Student: The target is a phosphoribulokinase/uridine kinase domain-containing protein from an unclassified Bacteroidota organism.

Target sequence: MFIGIGGVSTGGKSWIAQKITEHYRNQKSVSVLCQDDYTLTQDKIPMIRDHIDWETPKSMDFDRFYRATVKNAKESDVVIAEGLFVFHQERFVSLFDKMIYVTLEKDTFFERKPKDLRWGKEPEWYIEHIWESQLQFQEDSKIKDKALIVAGEYPVDLNRIFQFIDS

Starting minibinder: SLRAALREAGFSEEDQDEVLERYERRVERREQRSGEREPLSPNVINIRNGTVRSSAREPSPEDDDYFIIFARAKDNLYVIYLQVR

In silico complex, binder last:
Amino acid sequence: MFIGIGGVSTGGKSWIAQKITEHYRNQKSVSVLCQDDYTLTQDKIPMIRDHIDWETPKSMDFDRFYRATVKNAKESDVVIAEGLFVFHQERFVSLFDKMIYVTLEKDTFFERKPKDLRWGKEPEWYIEHIWESQLQFQEDSKIKDKALIVAGEYPVDLNRIFQFIDS
Amino acid sequence: SLRAALREAGFSEEDQDEVLERYERRVERREQRSGEREPLSPNVINIRNGTVRSSAREPSPEDDDYFIIFARAKDNLYVIYLQVR
Repeated sequence: MFIGIGGVSTGGKSWIAQKITEHYRNQKSVSVLCQDDYTLTQDKIPMIRDHIDWETPKSMDFDRFYRATVKNAKESDVVIAEGLFVFHQERFVSLFDKMIYVTLEKDTFFERKPKDLRWGKEPEWYIEHIWESQLQFQEDSKIKDKALIVAGEYPVDLNRIFQFIDS
Repeated sequence: SLRAALREAGFSEEDQDEVLERYERRVERREQRSGEREPLSPNVINIRNGTVRSSAREPSPEDDDYFIIFARAKDNLYVIYLQVR
């Protein structure tokens, strides 16, 4: 079974993937692939001002990510692929048996993102760029008709997620 | 150290190198984005058998100061939390 987890930055995609692996403990083997591990080398990624533009699909090595996702299905009952751009290419959307799309309201995003220090402190204009890029590249009404929409505002309804992936 | 935790958990040297490469790529990206190169504190949890080593509390969805690395060694899936100190 292939599960895709996409949606907004700071929405908790990796945390949801962890909770799904715990849900299948002692029942099904699980592999999880994080799209952030499948970036192109920095010299191949477009620039925005004096920064590398991490917020575009052009930052990703989709071929390597796809091959790794398919390969892991040979070793695991469940393969989870999660990332900002996991639904960007049709071959991934076609691969997934279950799709989860994590959302945040605009005001919640702009409250959370400046406090997210995983990548260090980022300038305000880049945080605005993250939001604008998300609107440009992560919308897809086709997947929203099939995907489970999960609000990343607390608390996350894990039972609804588990019922969905087991349906 | 992360390598020591992975060795204690039974990762082969090849699997240790793979995880360390993923760790270093995250540190490099963090430095590029913000100029910060702070140590990340690993907390390794075996999904089947619980925590192998813990240096920090289990993160919650409210915590935005960690990375999660998923790594397989043999038949075990490990969750590796990398937290900013």

Tutor: Every structure and outcome here is a computed prediction, with no binding measured.

Student: What happens in the first trial, changing the binder's tyrosine 81 to arginine in strand 4?

Tutor: Predicted binding is essentially unchanged. Tyr81 both hydrogen-bonds to the target's Gln18 and lies against it. Arginine keeps the hydrogen bond without the packing, which suggests the ring is dispensable. The starting design remains the current lead.

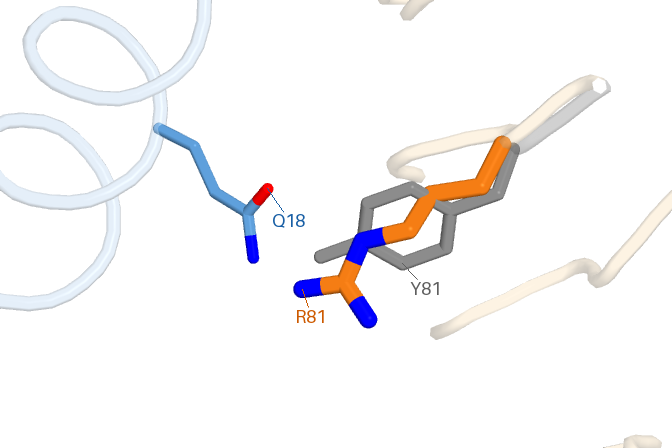
Tyrosine 81 to arginine beside target Gln18, with the old side chain gray, the new one orange and target residues blue. The close-ups each come from a single predicted structure, whose polar contacts are dashed; some don't hold up in repeat predictions, and the text doesn't count them.

Student: And aspartate 64 to arginine, in a binder loop?

Tutor: This is predicted to improve binding. Both side chains rest against the target's Asp116, so replacing a negative charge with a positive one plausibly relieves repulsion, apparently outweighing the new proximity to the target's positive Arg112. The current lead now carries Arg64.

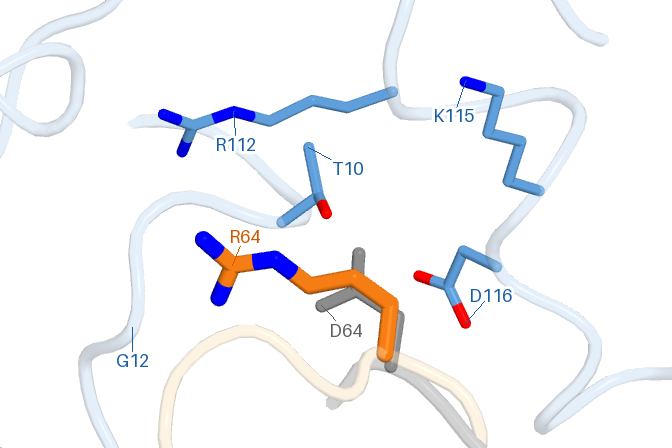
Aspartate 64 to arginine, with target Thr10, Arg112 and Asp116.

Student: What about arginine 25 to tryptophan, in helix 2?

Tutor: Predicted binding is sharply reduced. The binder's Arg25 hydrogen-bonds to the side chain and backbone of the target's Thr39. With tryptophan, the binder cannot be placed reliably, so any explanation is tentative, but a rigid ring may suit this polar spot poorly. Arg25 stays.

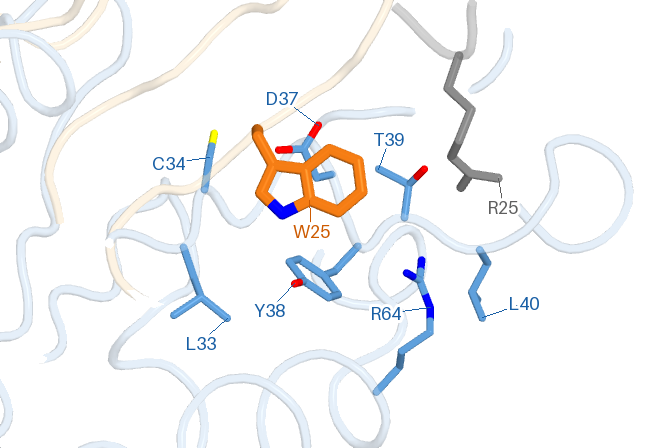
Arginine 25 to tryptophan, overlaid on the earlier design's pose, near target Asp37, Thr39 and Arg64.

Student: How does proline 61 to alanine fare, in the loop before strand 3?

Tutor: It leaves predicted binding about the same. Either residue leans on the target's Trp15, so a small nonpolar side chain seems sufficient. The current lead keeps proline.

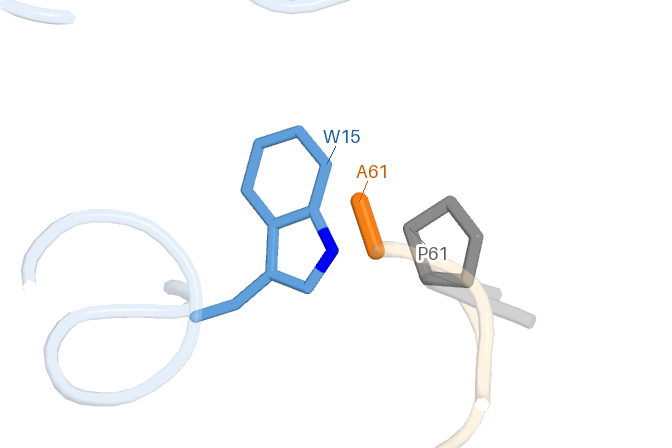
Proline 61 to alanine beside target Trp15.

Student: Back in helix 2, what about arginine 25 to valine?

Tutor: The change is predicted to impair binding severely, again leaving the binder's placement uncertain. Valine cannot make arginine's hydrogen bonds to the target's Thr39. Since small and large hydrophobic replacements fare alike, the position probably needs arginine's flexible, polar reach, and it is retained.

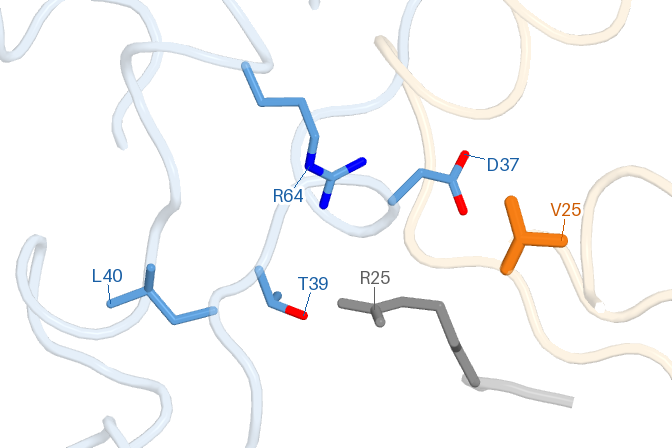
Arginine 25 to valine, overlaid on the earlier design's pose, near target Asp37, Thr39 and Arg64.

Student: What does isoleucine 68 to phenylalanine do in strand 3?

Tutor: It reduces predicted binding. Isoleucine nestles against the target's Ser14, while phenylalanine also reaches Trp15. The extra contact doesn't explain the decline, though the ring may fit awkwardly against that helix. Ile68 stays.

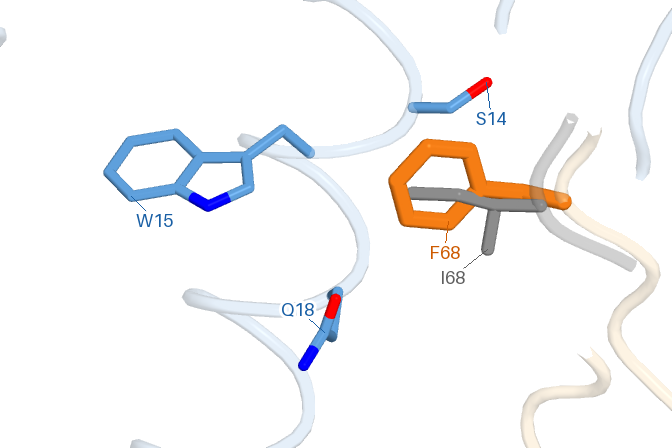
Isoleucine 68 to phenylalanine, with target Ser14, Trp15 and Gln18.

Student: And tyrosine 66 to asparagine, in the same strand?

Tutor: Predicted binding is reduced here too. Tyrosine grazes the target's Trp15 and Arg118, and asparagine only Arg118. Farther away, the binder's Arg25 loses its hydrogen bonds to the target's Thr39. The effect may be indirect, since asparagine generally supports strands less well than tyrosine. The change is dropped.

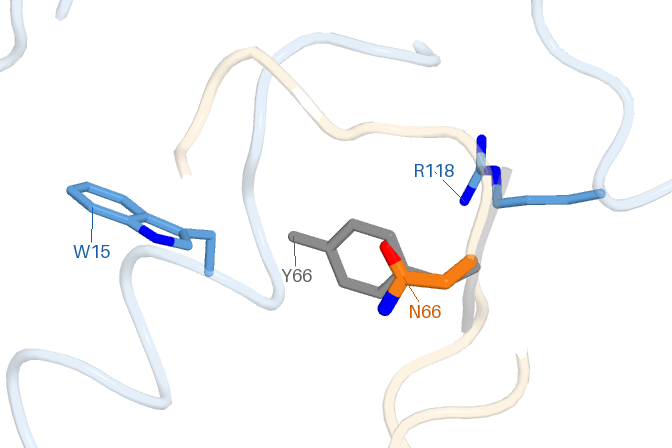
Tyrosine 66 to asparagine, with target Trp15 and Arg118.

Student: What comes of serine 34 to asparagine, in helix 2?

Tutor: Predicted binding is improved, and this becomes the current lead. Serine hydrogen-bonds to the backbone of the target's Trp119 and sits against Gly120, whereas asparagine merely brushes Gly120 and Lys121. Elsewhere, the binder's Arg33 gains contact with target His51, and its Phe70 with target Thr21. However, binder Arg25 loses its bonds to target Thr39, and binder Arg29 its salt bridge to target Asp36. The interface may be settling differently, but these contacts offer no clear explanation.

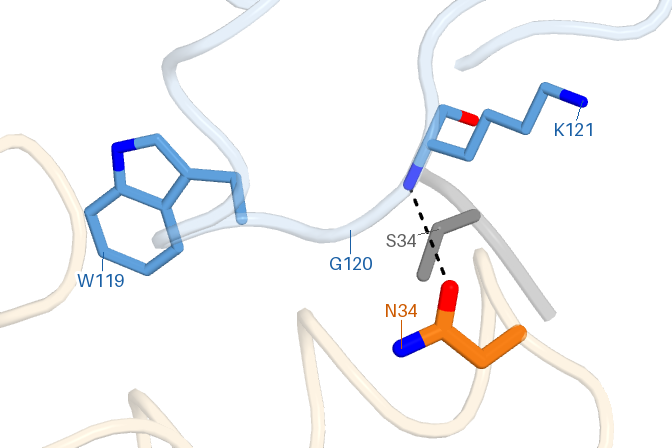
Serine 34 to asparagine, with target Trp119, Gly120 and Lys121.

Student: How about valine 84 to alanine, near the binder's C-terminus?

Tutor: Predicted binding hardly moves. Valine rests on the target's Arg118, while alanine only skims Leu117 and Arg118, so this packing appears to contribute little. Valine is kept.

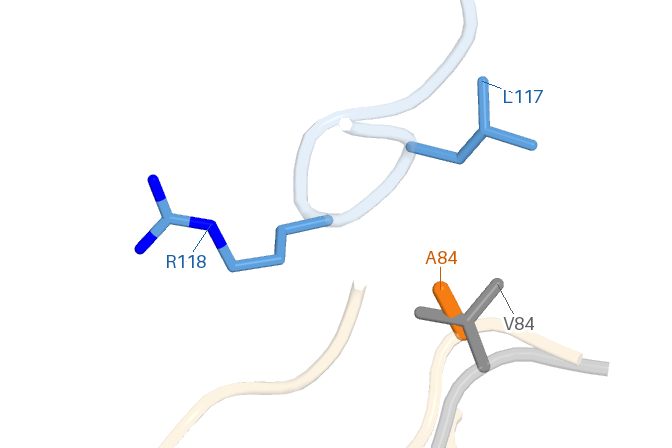
Valine 84 to alanine, with target Leu117 and Arg118.

Student: And arginine 48 to valine, in another binder loop?

Tutor: Predicted binding is again effectively unchanged. Both residues make only glancing contact with the target's Arg25 and Asn26, so the charge probably matters little. The current lead stands.

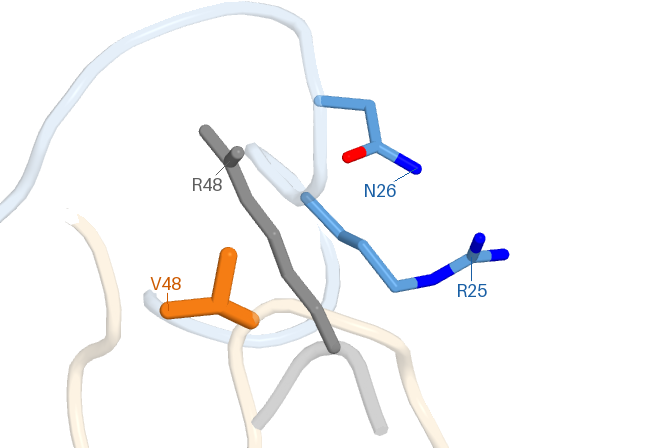
Arginine 48 to valine, with target Arg25 and Asn26.

Student: What about glutamate 28 to aspartate, in helix 2?

Tutor: There is no real difference in predicted binding. Either acid just reaches the target's Gln42. The binder's Arg25 regains its hydrogen bonds to target Thr39 without evident benefit, so those particular bonds seem not to be decisive. Glu28 stays.

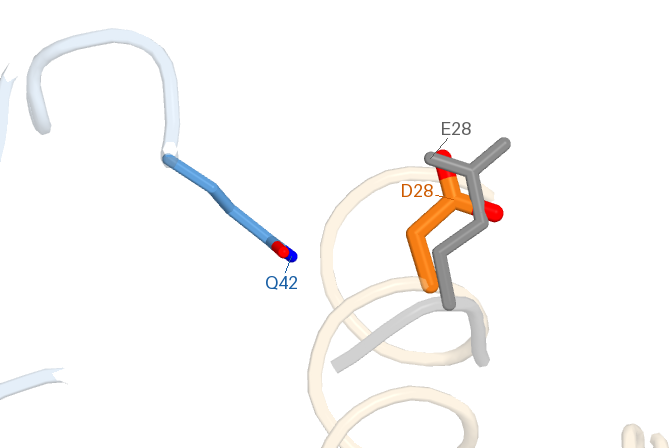
Glutamate 28 to aspartate beside target Gln42.

Student: Next door, what does arginine 29 to phenylalanine do?

Tutor: It is predicted to impair binding greatly. Both side chains lie against the target's Trp54 and Trp119, but the binder's Arg22, Arg26 and Arg33 lose their packing against target Asp37, Trp119 and His51, respectively. Arginine can make cation–π interactions with tryptophan, and a stiff neutral ring may both forfeit these and displace the helix. Arg29 is retained.

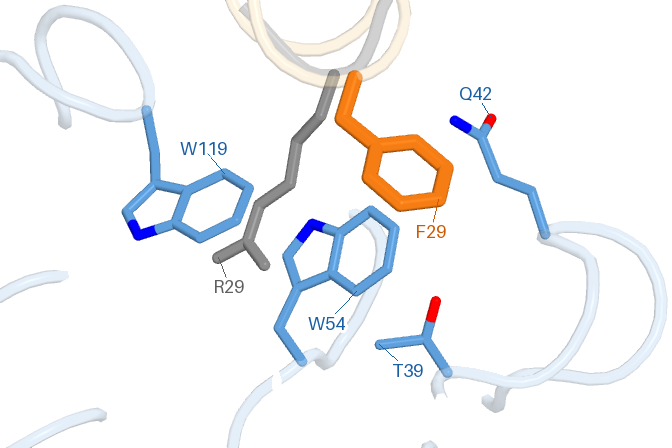
Arginine 29 to phenylalanine, with target Trp54 and Trp119.

Student: What if the binder's asparagine 34 goes to alanine?

Tutor: Predicted binding is reduced. Asparagine's light touch on the target's Gly120 and Lys121 gives way to no consistent contact, and the salt bridge from binder Glu58 to target Lys19 disappears. A polar side chain may help here, with asparagine preferred over serine, so Asn34 stays.

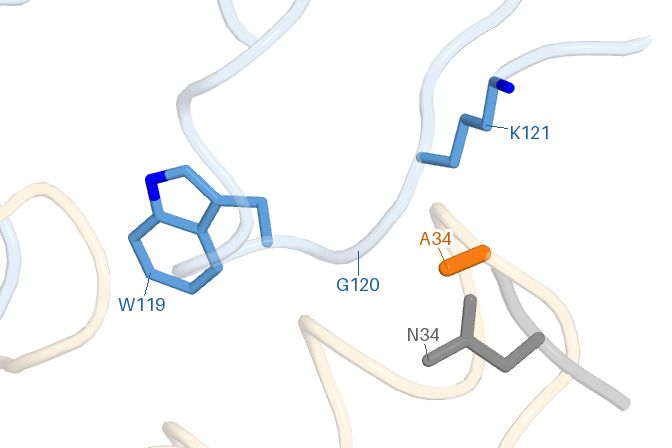
Asparagine 34 to alanine, with target Trp119, Gly120 and Lys121.

Student: And phenylalanine 67 to tyrosine, in strand 3?

Tutor: That change is predicted to impair binding. Both rings lie against the target's Arg118 and Trp119, and tyrosine adds hydrogen bonding to their backbone. Meanwhile, binder Val84 shifts from target Arg118 to Leu117. Accommodating the hydroxyl may cost more than its bonding returns. Phenylalanine is kept.

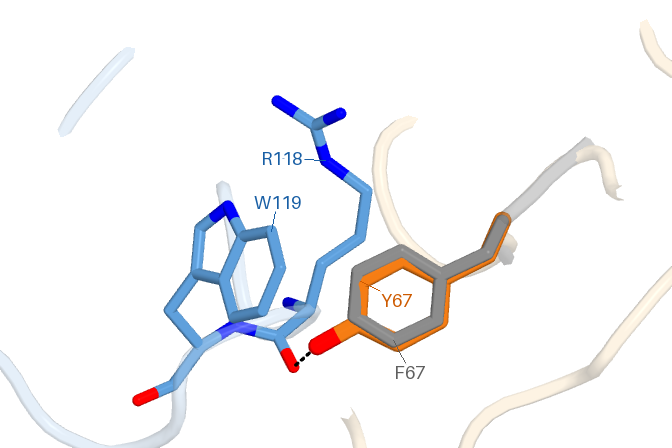
Phenylalanine 67 to tyrosine, with target Arg118 and Trp119.

Student: How does glutamate 28 to proline fare, in helix 2?

Tutor: Predicted binding is drastically reduced, and no dependable arrangement of the complex emerges. Glutamate only grazes the target's Gln42, and aspartate is tolerated, so the likely cause is proline distorting the helix that presents the binder's arginines. The change is discarded.

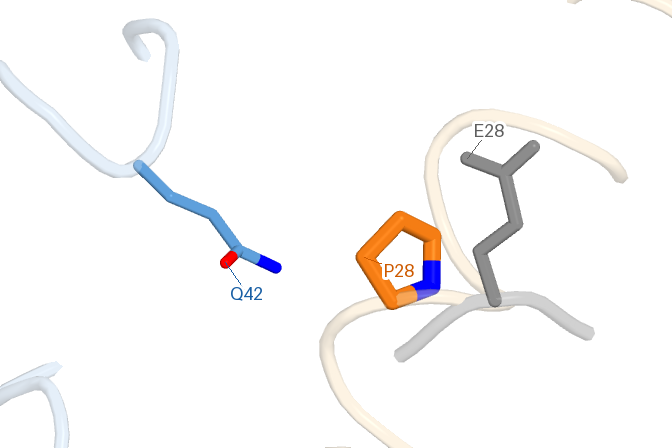
Glutamate 28 to proline beside target Gln42.

Student: Which design comes out best overall?

Tutor: The one combining aspartate 64 to arginine with serine 34 to asparagine. Its predicted binding is greatly improved over the start, and its interface is modelled with confidence.

Final sequence: SLRAALREAGFSEEDQDEVLERYERRVERREQRNGEREPLSPNVINIRNGTVRSSAREPSPEDRDYFIIFARAKDNLYVIYLQVR

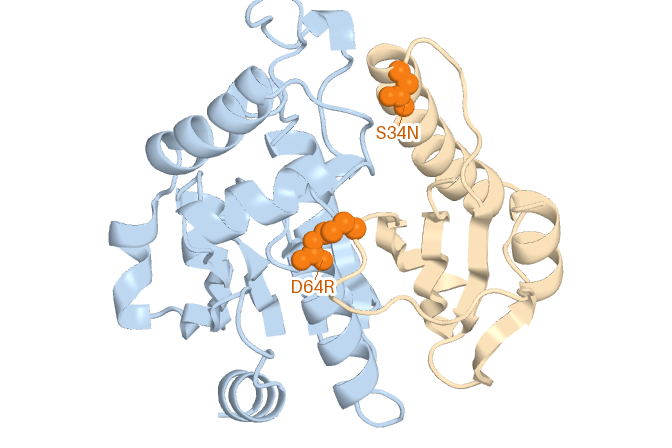
The whole final complex, with the target pale blue, the binder pale orange and side chains differing from the start as orange spheres.

Student: So what does this target want from a binder?

Tutor: The predictions favor an intact, arginine-rich helix 2. In the final model, the binder's Arg22, Arg25 and Arg26 form salt bridges with target Asp37, its Arg29 lies against target Trp54 and Trp119, and its Arg30 and Arg33 engage target Arg118 and Glu122, respectively. Of these, only Arg25 and Arg29 are tested, and both resist hydrophobic replacement.

The binder's strands supply nonpolar contacts: Phe67 against target Arg118 and Trp119, Ile68 against target Ser14 and Trp15, and the untested Phe70 and Leu77 around target Thr21. The predictions also prefer arginine at binder position 64, beside target Asp116, and asparagine at 34, while 48, 61, 81 and 84 tolerate the replacements tried.

They argue against proline at 28, alanine at 34, asparagine at 66, tyrosine at 67 and phenylalanine at 68. Those last two show that extra contact alone need not improve predicted binding.